Client: The target is an RNA-binding protein from unclassified Betaproteobacteria.

Target sequence: MKSLAGCGDAASLRSAVSELCAEFGRVTRIDILTMAEAEKRRALCFLRLESAAQERRLMSTLGVPRFGEDVLVVVDLAPATACSG

Starting minibinder: SEEEEGVEPVEVDPNASEAMLREILSIVSEFIRYIKRNPEGYEEFFIRPLRIRKGIRIRLRQQ

Structure prediction before any mutation:
């Protein structure tokens, strides 16, 4: 499970995930589902890259599986408690 | 984890380990529970975790 600090909205998260995936290939689609319940902040990121080979490398490197046509990356979001700065 | 009511299961990565699948199963189950508690604005997203859970359940059941 990956942790992304400071991502408070979908645009920021999408950008961060796209940049992370750029090493593997061009991201063709990202769908993000977020959960913010009490103390837990998580996101399901449904990713597609240009080819299955790129997706396989992503899956191997991150240790995440494919479900159907999408690679699923689960992200543990850091708390948005940056009030000190 | 219950009824397979008309939800089309996704095909699960044949190389995914049982441990990985059980971890994802737990996580998507939490998302399903969360979405059920907060149904407004999440109806479209509800089907995706459901399809994943069903696919994993079928895969684990085959073995």
């Amino acid at each position: 499970m990956k942790s992304l600090a400071g991502c408070g909205d979908a645009a920021s998260l999408r950008s961060a995930v796209s940049e992370l995936c750029a090493e593997f290939g061009r991201v063709t689609r990202i769908d993000i589902l977020t959960m913010a319940e009490a103390e837990k902040r998580r996101a399901l990121c449904f990713l597609r890259l240009e080819s299955a080979a790129q997706e396989r490398r992503l899956m191997s490197t991150l240790g995440v599986p494919r479900f159907g046509e999408d690679v699923l990356v689960v992200v543990d979001l850091a708390p948005a408690t940056a009030c000190s700065g | 984890s219950e009824e397979e009511e008309g939800v089309e299961p996704v095909e699960v990565d044949p190389n995914a380990s049982e441990a990985m699948l059980r971890e994802i199963l737990s996580i998507v189950s939490e998302f399903i529970r969360y979405i059920k508690r907060n149904p407004e604005g999440y109806e479209e997203f509800f089907i995706r975790p459901l399809r994943i859970r069903k696919g994993i359940r079928i895969r684990l059941r085959q073995q």

Consultant: Every statement about binding, like every structure, comes from prediction rather than measurement.

Client: What happens on changing the binder's phenylalanine 31 to aspartate?

Consultant: Phe31, in helix 1, lies against the target's Leu33, Thr34, Met35, Arg42, Ala43 and Leu44. The change is predicted to be strongly deleterious, leaving no reliable binding arrangement. Burying a charge on this largely nonpolar strand surface is probably costly.

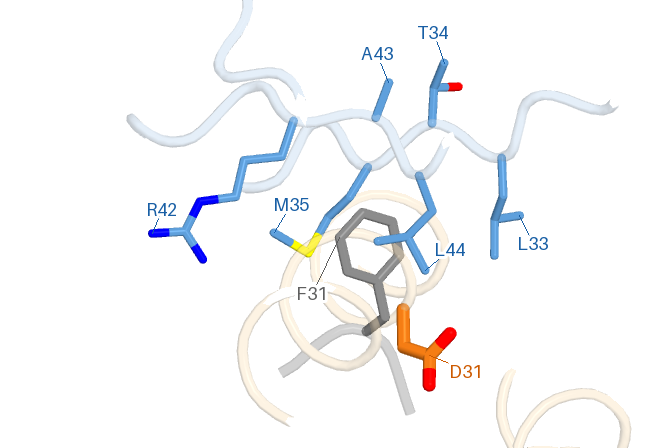
Phenylalanine 31 (gray) to aspartate (orange), overlaid on the earlier pose, with target residues 33–35 and 42–44 in blue. Each close-up shows one of several predicted models, with close polar atoms joined by dashes; the text counts only contacts that most of the models share.

Client: What about phenylalanine 31 to leucine, with isoleucine 56 to leucine?

Consultant: Phe31 covers that same patch, while Ile56, in helix 2, touches target Phe67. The pair is predicted to be severely deleterious, and the binder cannot be placed confidently. Hydrophobicity alone seems insufficient, though either change could be responsible.

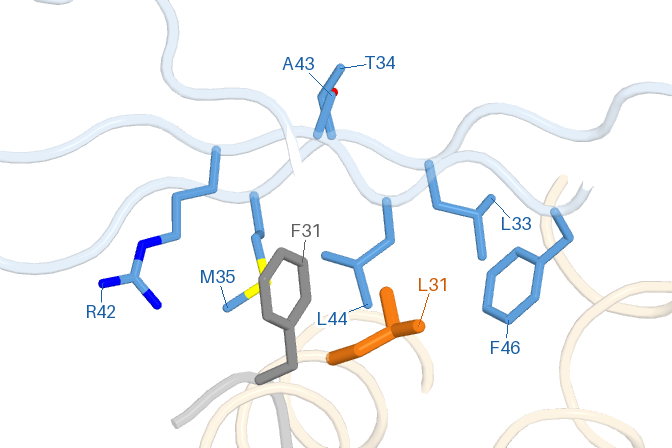
Phenylalanine 31 to leucine, near target Leu33, Met35, Leu44 and Phe46.

Client: And valine 10 to alanine, aspartate 13 to glutamate and leucine 21 to isoleucine?

Consultant: Loop residue Val10 and helix 1's Leu21 touch target Phe67, and Asp13 shares a backbone hydrogen bond with target Arg66. The prediction is strongly deleterious, with no dependable complex. Packing around Phe67 may suffer, but the effects cannot be separated here.

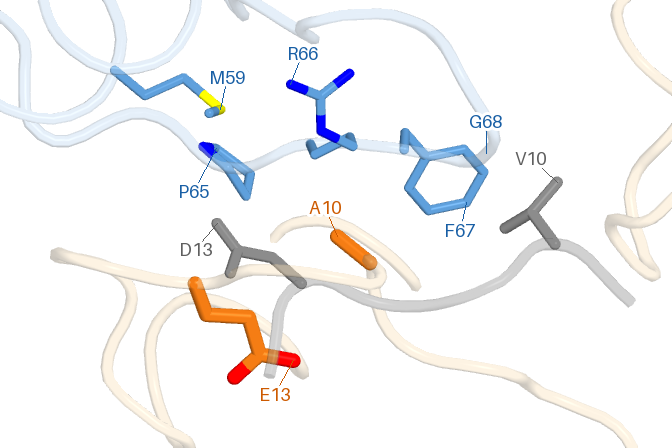
Aspartate 13 to glutamate and valine 10 to alanine, near target Arg66, Phe67 and Gly68.

Client: How does alanine 16 to threonine fare?

Consultant: Ala16 sits in a loop, grazing target Pro65. This change is predicted to be beneficial and enters the working design. Threonine also only grazes Pro65, and binder Asp13 loses its backbone bond to target Arg66, so the contacts don't explain the gain.

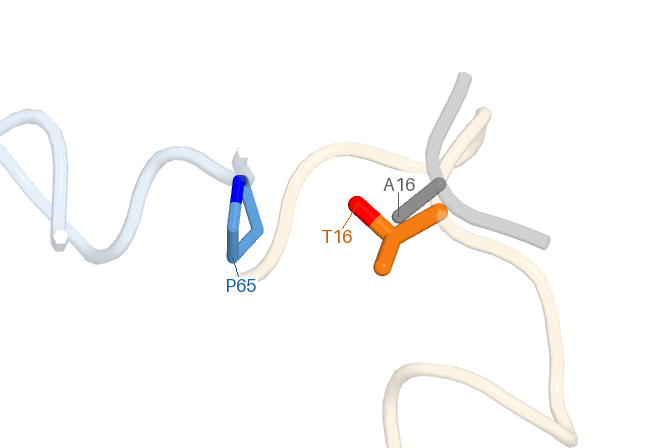
Alanine 16 to threonine, beside target Pro65.

Client: From there, what about tyrosine 42 to lysine?

Consultant: The binder's Tyr42, in the loop between the helices, rests on target Leu33 and hydrogen-bonds to the backbone of target Thr34. Lysine is predicted to be highly deleterious. No convincing complex forms, perhaps because a flexible, charged chain cannot replace the ring against Leu33.

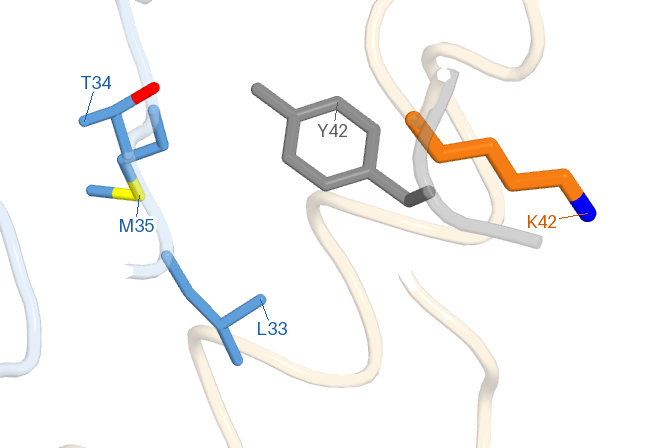
Tyrosine 42 to lysine, overlaid on the earlier pose, with target Leu33, Thr34 and Met35.

Client: And leucine 21 to isoleucine by itself?

Consultant: Leu21 leans on target Phe67. The swap is predicted to be strongly deleterious, leaving the binder's placement uncertain. Isoleucine's particular shape may fit poorly, though the contacts don't explain so large an effect. It could also account for the earlier triple change's result.

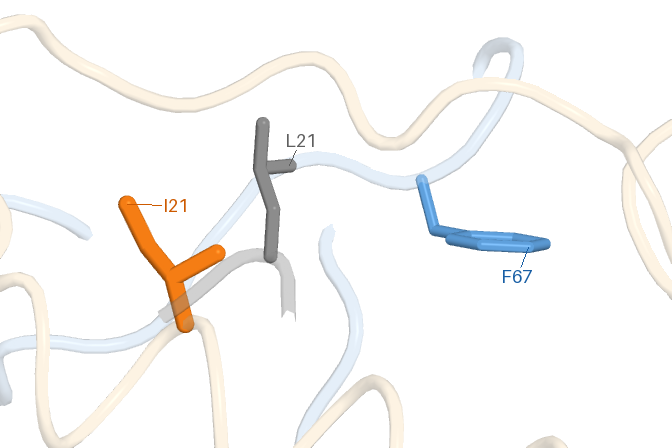
Leucine 21 to isoleucine, beside target Phe67.

Client: Suppose we combine phenylalanine 31 to alanine, tyrosine 42 to arginine and phenylalanine 45 to threonine?

Consultant: All three binder rings, including Phe45 in helix 2, touch target Leu33. Replacing them is predicted to be severely deleterious, with no trustworthy pose. This probably strips the nonpolar cover from that strand, although Phe45's own share is unknown.

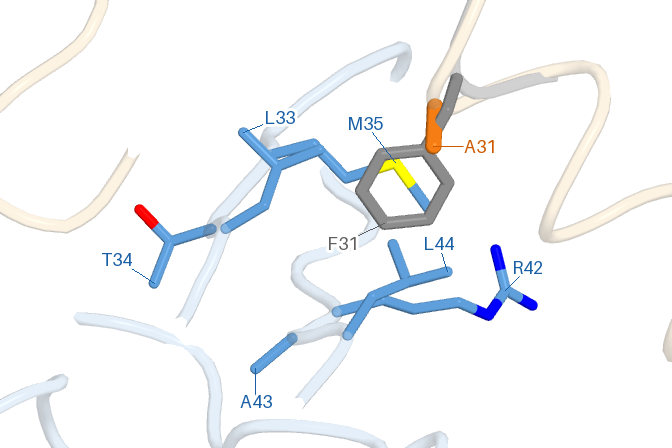
Phenylalanine 31 to alanine, facing target Leu33, Met35, Arg42 and Leu44.

Client: What of valine 10 to asparagine, aspartate 13 to valine and glutamate 30 to tryptophan?

Consultant: Val10 meets target Phe67, and Asp13 now just brushes target Met59 and Arg66. Glu30, in helix 1, touches target Met35 and forms salt bridges with target Lys40 and Arg42. The combination is predicted to be strongly deleterious, and no clear pose emerges. Lost charge pairing and a polar residue beside Phe67 are both plausible causes.

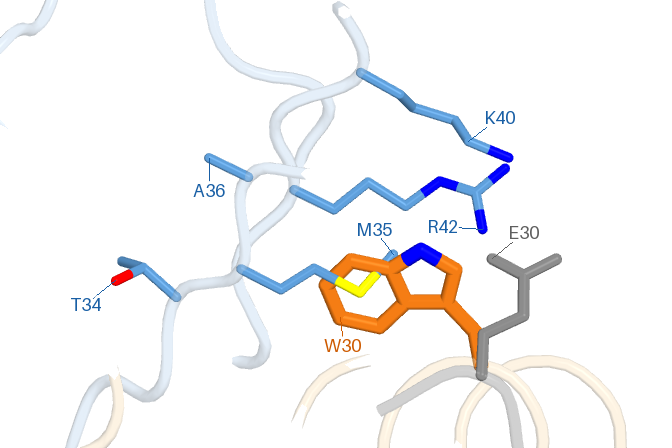
Glutamate 30 to tryptophan, overlaid on the earlier pose, near target Met35, Lys40 and Arg42.

Client: How about glutamate 11 to lysine with phenylalanine 46 to leucine?

Consultant: Loop residue Glu11 bonds backbone to backbone with target Gly68, while the binder's Phe46 has no lasting target contact. Together the changes are predicted to be beneficial, and both join the working design. Lys11 keeps the bond and Leu46 gains no steady contact, so the reason is unclear.

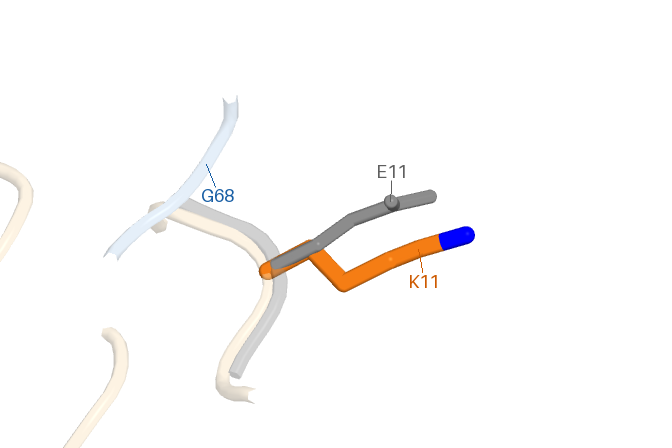
Glutamate 11 to lysine, beside target Gly68.

Client: And isoleucine 35 to leucine with glutamate 44 to aspartate?

Consultant: Neither Ile35 in helix 1 nor Glu44 in helix 2 consistently touches the target here. The pair is predicted to be neutral and isn't kept. The replacements make no steady contact either, and their similar chemistry probably disturbs little.

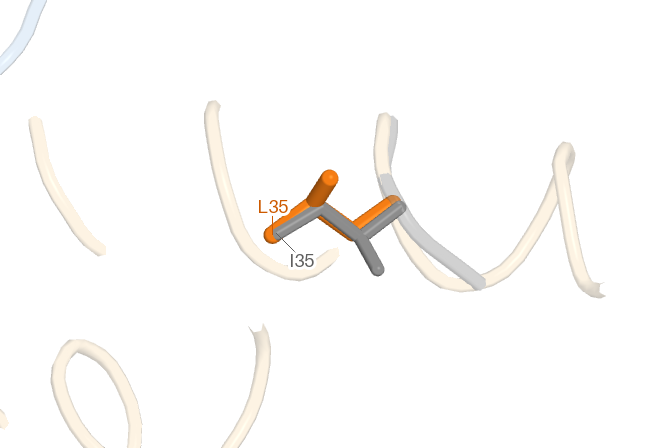
Isoleucine 35 to leucine, with no target residue close enough to draw.

Client: What follows from leucine 21 to tryptophan and tyrosine 34 to valine?

Consultant: Leu21 contacts target Phe67, and Tyr34, further along helix 1, lies over target Met35 and Ala36. A strongly deleterious effect is predicted, without a reliable pose. Tryptophan may crowd its site, valine may cover too little, or both.

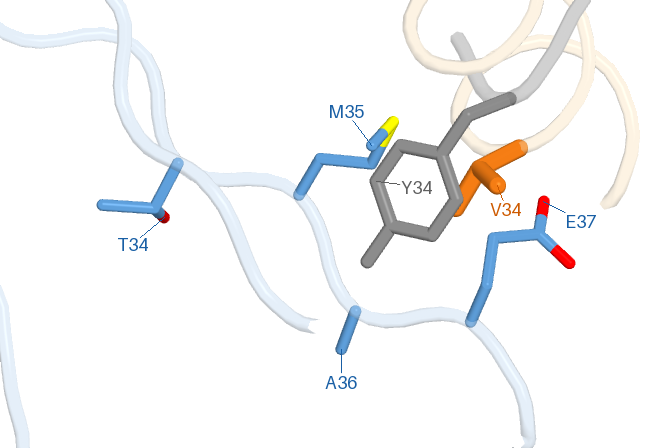
Tyrosine 34 to valine, near target Thr34, Met35, Ala36 and Glu37.

Client: What about arginine 48 to glutamate?

Consultant: Arg48, in helix 2, forms a salt bridge with target Asp31 and rests on target Phe46, close to the like-charged target Arg29. Reversing its charge is predicted to be highly deleterious. Glu48 still touches Phe46 but loses the bridge, suggesting that pairing with Asp31 outweighs any repulsion from Arg29.

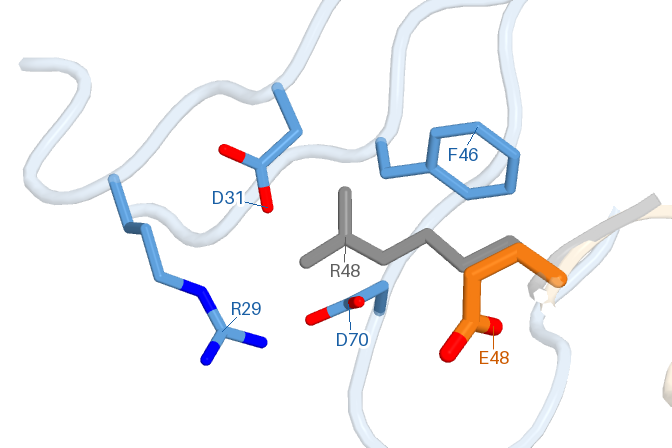
Arginine 48 to glutamate, among target Arg29, Asp31, Phe46 and Asp70.

Client: And a design with glutamate 23 to phenylalanine, isoleucine 27 to tyrosine and phenylalanine 45 to methionine?

Consultant: In helix 1, Glu23 skims target Met1 and Ile27 touches target Val74; Phe45 sits on target Leu33. The set is predicted to be deleterious. Yet Phe23 reaches Val74, Tyr27 adds target Arg42, Leu44 and a hydrogen bond to target Asp76, and Met45 retains Leu33. Binder Ile24 also picks up target Pro65. These contacts don't explain the decline, and more contact need not mean a better fit.

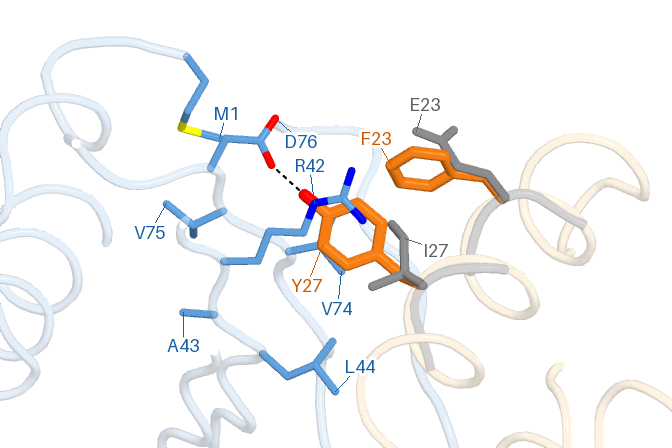
Isoleucine 27 to tyrosine and glutamate 23 to phenylalanine, near target Arg42, Leu44, Val74 and Asp76.

Client: How do glutamate 23 to valine, tyrosine 34 to histidine and arginine 48 to lysine fare?

Consultant: Glu23 brushes target Met1, Tyr34 covers target Met35 and Ala36, and Arg48 engages target Asp31 and Phe46. These changes are predicted to be deleterious. Val23 has no stable contact and His34 keeps only Met35, while Lys48 retains both partners and adds a salt bridge to target Asp70. Reduced coverage by the smaller ring is one possible cause, but it isn't isolated.

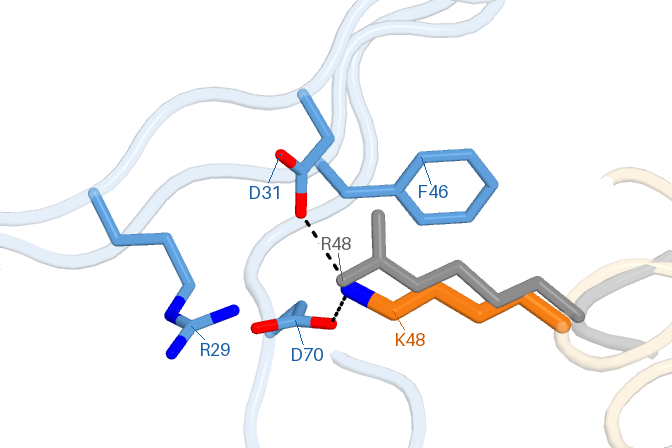
Arginine 48 to lysine, among target Arg29, Asp31, Phe46 and Asp70.

Client: What about asparagine 15 to aspartate, isoleucine 47 to valine and proline 49 to leucine?

Consultant: Asn15 in the loop and Ile47 in helix 2 lack steady target contacts; Pro49 presses on target Leu33. The trio is predicted to be beneficial and is carried into the working design. Asp15 and Val47 still make no steady contact, and Leu49 only skims target Leu33, Leu44 and Phe46.

Elsewhere, binder Val10, Ile24 and Tyr42 gain contact with target Gly68, Pro65 and Leu33 respectively, while Ile24 loses target Leu72 and Ile52 loses target Phe46. Removing a proline may let helix 2 settle better, but no single change can take the credit.

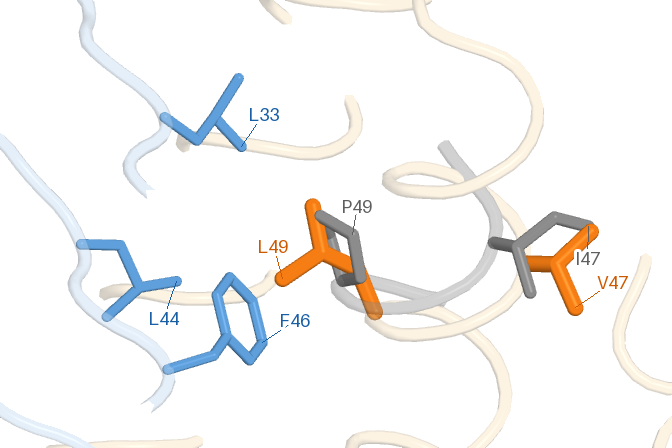
Proline 49 to leucine and isoleucine 47 to valine, near target Leu33, Leu44 and Phe46.

Client: And lysine 11 to glutamate with leucine 49 to asparagine?

Consultant: Lys11 holds the backbone bond to target Gly68, and Leu49 makes those glancing contacts. The predicted effect is neutral, so the working design stands. Both replacements keep these interactions, though binder Val10 loses Gly68. Apparently neither a positive charge at 11 nor a nonpolar side chain at 49 is essential.

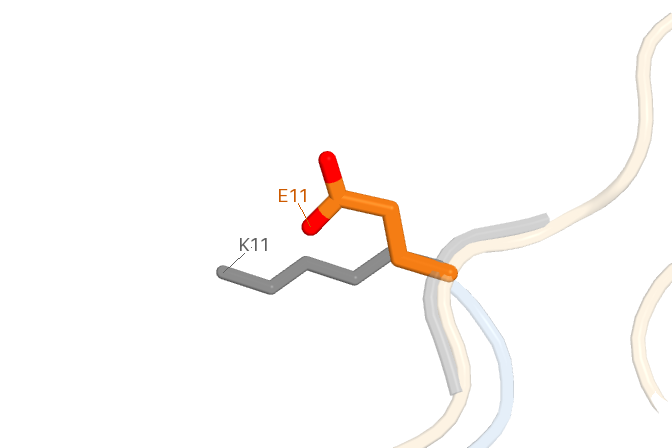
Lysine 11 to glutamate, with no target residue near enough to show.

Client: What does isoleucine 56 to leucine do alone?

Consultant: Ile56 sits against target Phe67. Leucine is predicted to be deleterious. It still reaches Phe67, but binder Leu21 no longer does, suggesting that side-chain shape at 56 influences how its neighbors gather around the ring.

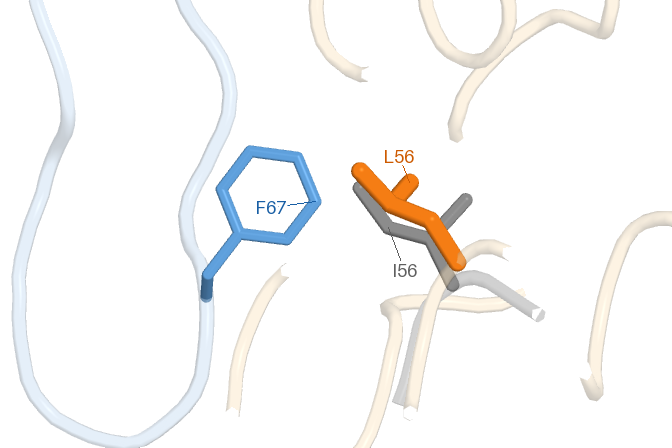
Isoleucine 56 to leucine, beside target Phe67.

Client: And leucine 21 to valine?

Consultant: Leu21 touches that same target ring. This change is predicted to be neutral and is not adopted. Val21 has no persistent target contact, so that contact seems dispensable here. Valine branches near the backbone just as isoleucine does, so branching alone cannot explain isoleucine's result in an earlier working design.

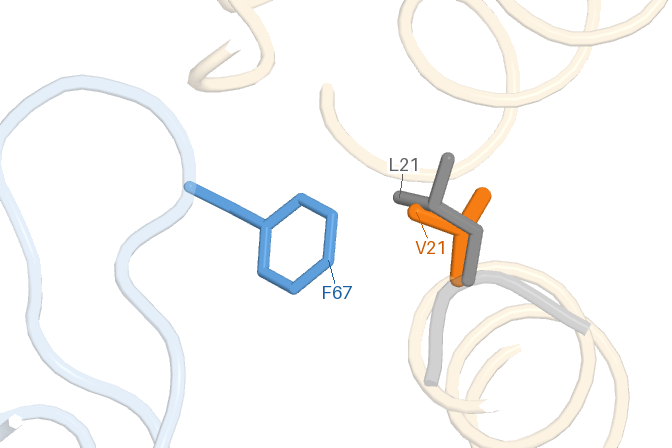
Leucine 21 to valine, beside target Phe67.

Client: How about lysine 11 to arginine, isoleucine 35 to histidine and leucine 49 to glutamine?

Consultant: Lys11 bonds to target Gly68, Ile35 now rests on target Leu33, and Leu49 grazes target Leu33, Leu44 and Phe46. The combination is predicted to be deleterious. Arg11 keeps the backbone bond, His35 hydrogen-bonds to target Thr34's backbone, and Gln49 lies against Leu33. Binder Ile52 regains target Phe46, but binder Phe45 loses target Ile32 and Phe46. More polar groups around Leu33 may unsettle the packing, though the changes aren't separated.

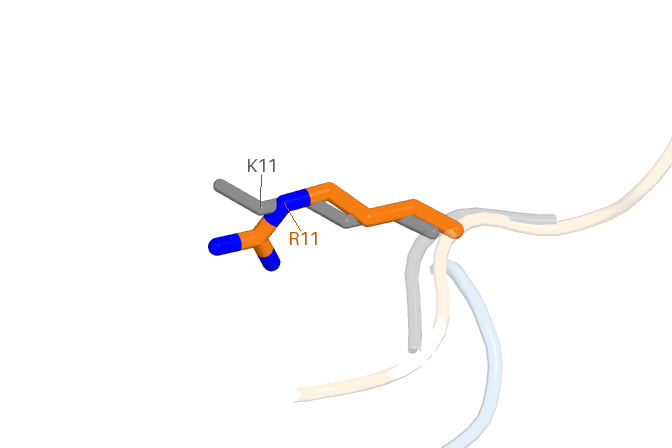
Lysine 11 to arginine, with no target residue within drawing range.

Client: Which design comes out best overall?

Consultant: The working design, carrying alanine 16 to threonine, glutamate 11 to lysine, phenylalanine 46 to leucine, asparagine 15 to aspartate, isoleucine 47 to valine and proline 49 to leucine. Relative to the start, these are predicted to be strongly beneficial, with a confidently modelled interface.

Its sequence: SEEEEGVEPVKVDPDTSEAMLREILSIVSEFIRYIKRNPEGYEEFLVRLLRIRKGIRIRLRQQ

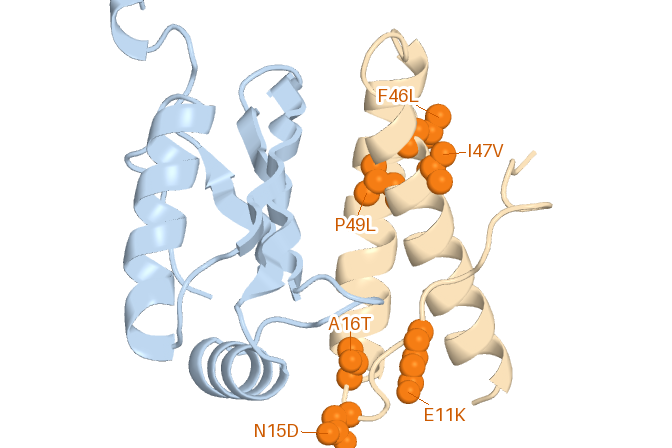
The final complex, with the target pale blue, the binder pale orange and side chains that differ from the start as orange spheres.

Client: So what does this target want from a binder?

Consultant: The predictions favor covering two nonpolar patches. On the target's strands around Leu33 and Met35, they favor aromatic binder residues at 31 and 42. Tyr34, Ile35 and Phe45 also sit there, though their evidence comes only from combined changes. Around the target's Pro65 and Phe67, they favor keeping the binder's nonpolar Val10, Val12, Met20, Ile24, Ile52 and Ile56, with leucine or valine at 21, plus Ile27 against target Val74.

Among polar contacts, they favor a positive residue at binder position 48, facing target Asp31 and Asp70. The best design also pairs its Asp13, Glu30 and Arg37 with target Arg56, Arg42 and Glu37 respectively, though none of these is examined alone. Binder position 11 bonds through its backbone and seems to accept either charge.

The predictions argue against charged replacements for the binder's rings at 31 and 42, an acid at 48, isoleucine at 21 and leucine at 56.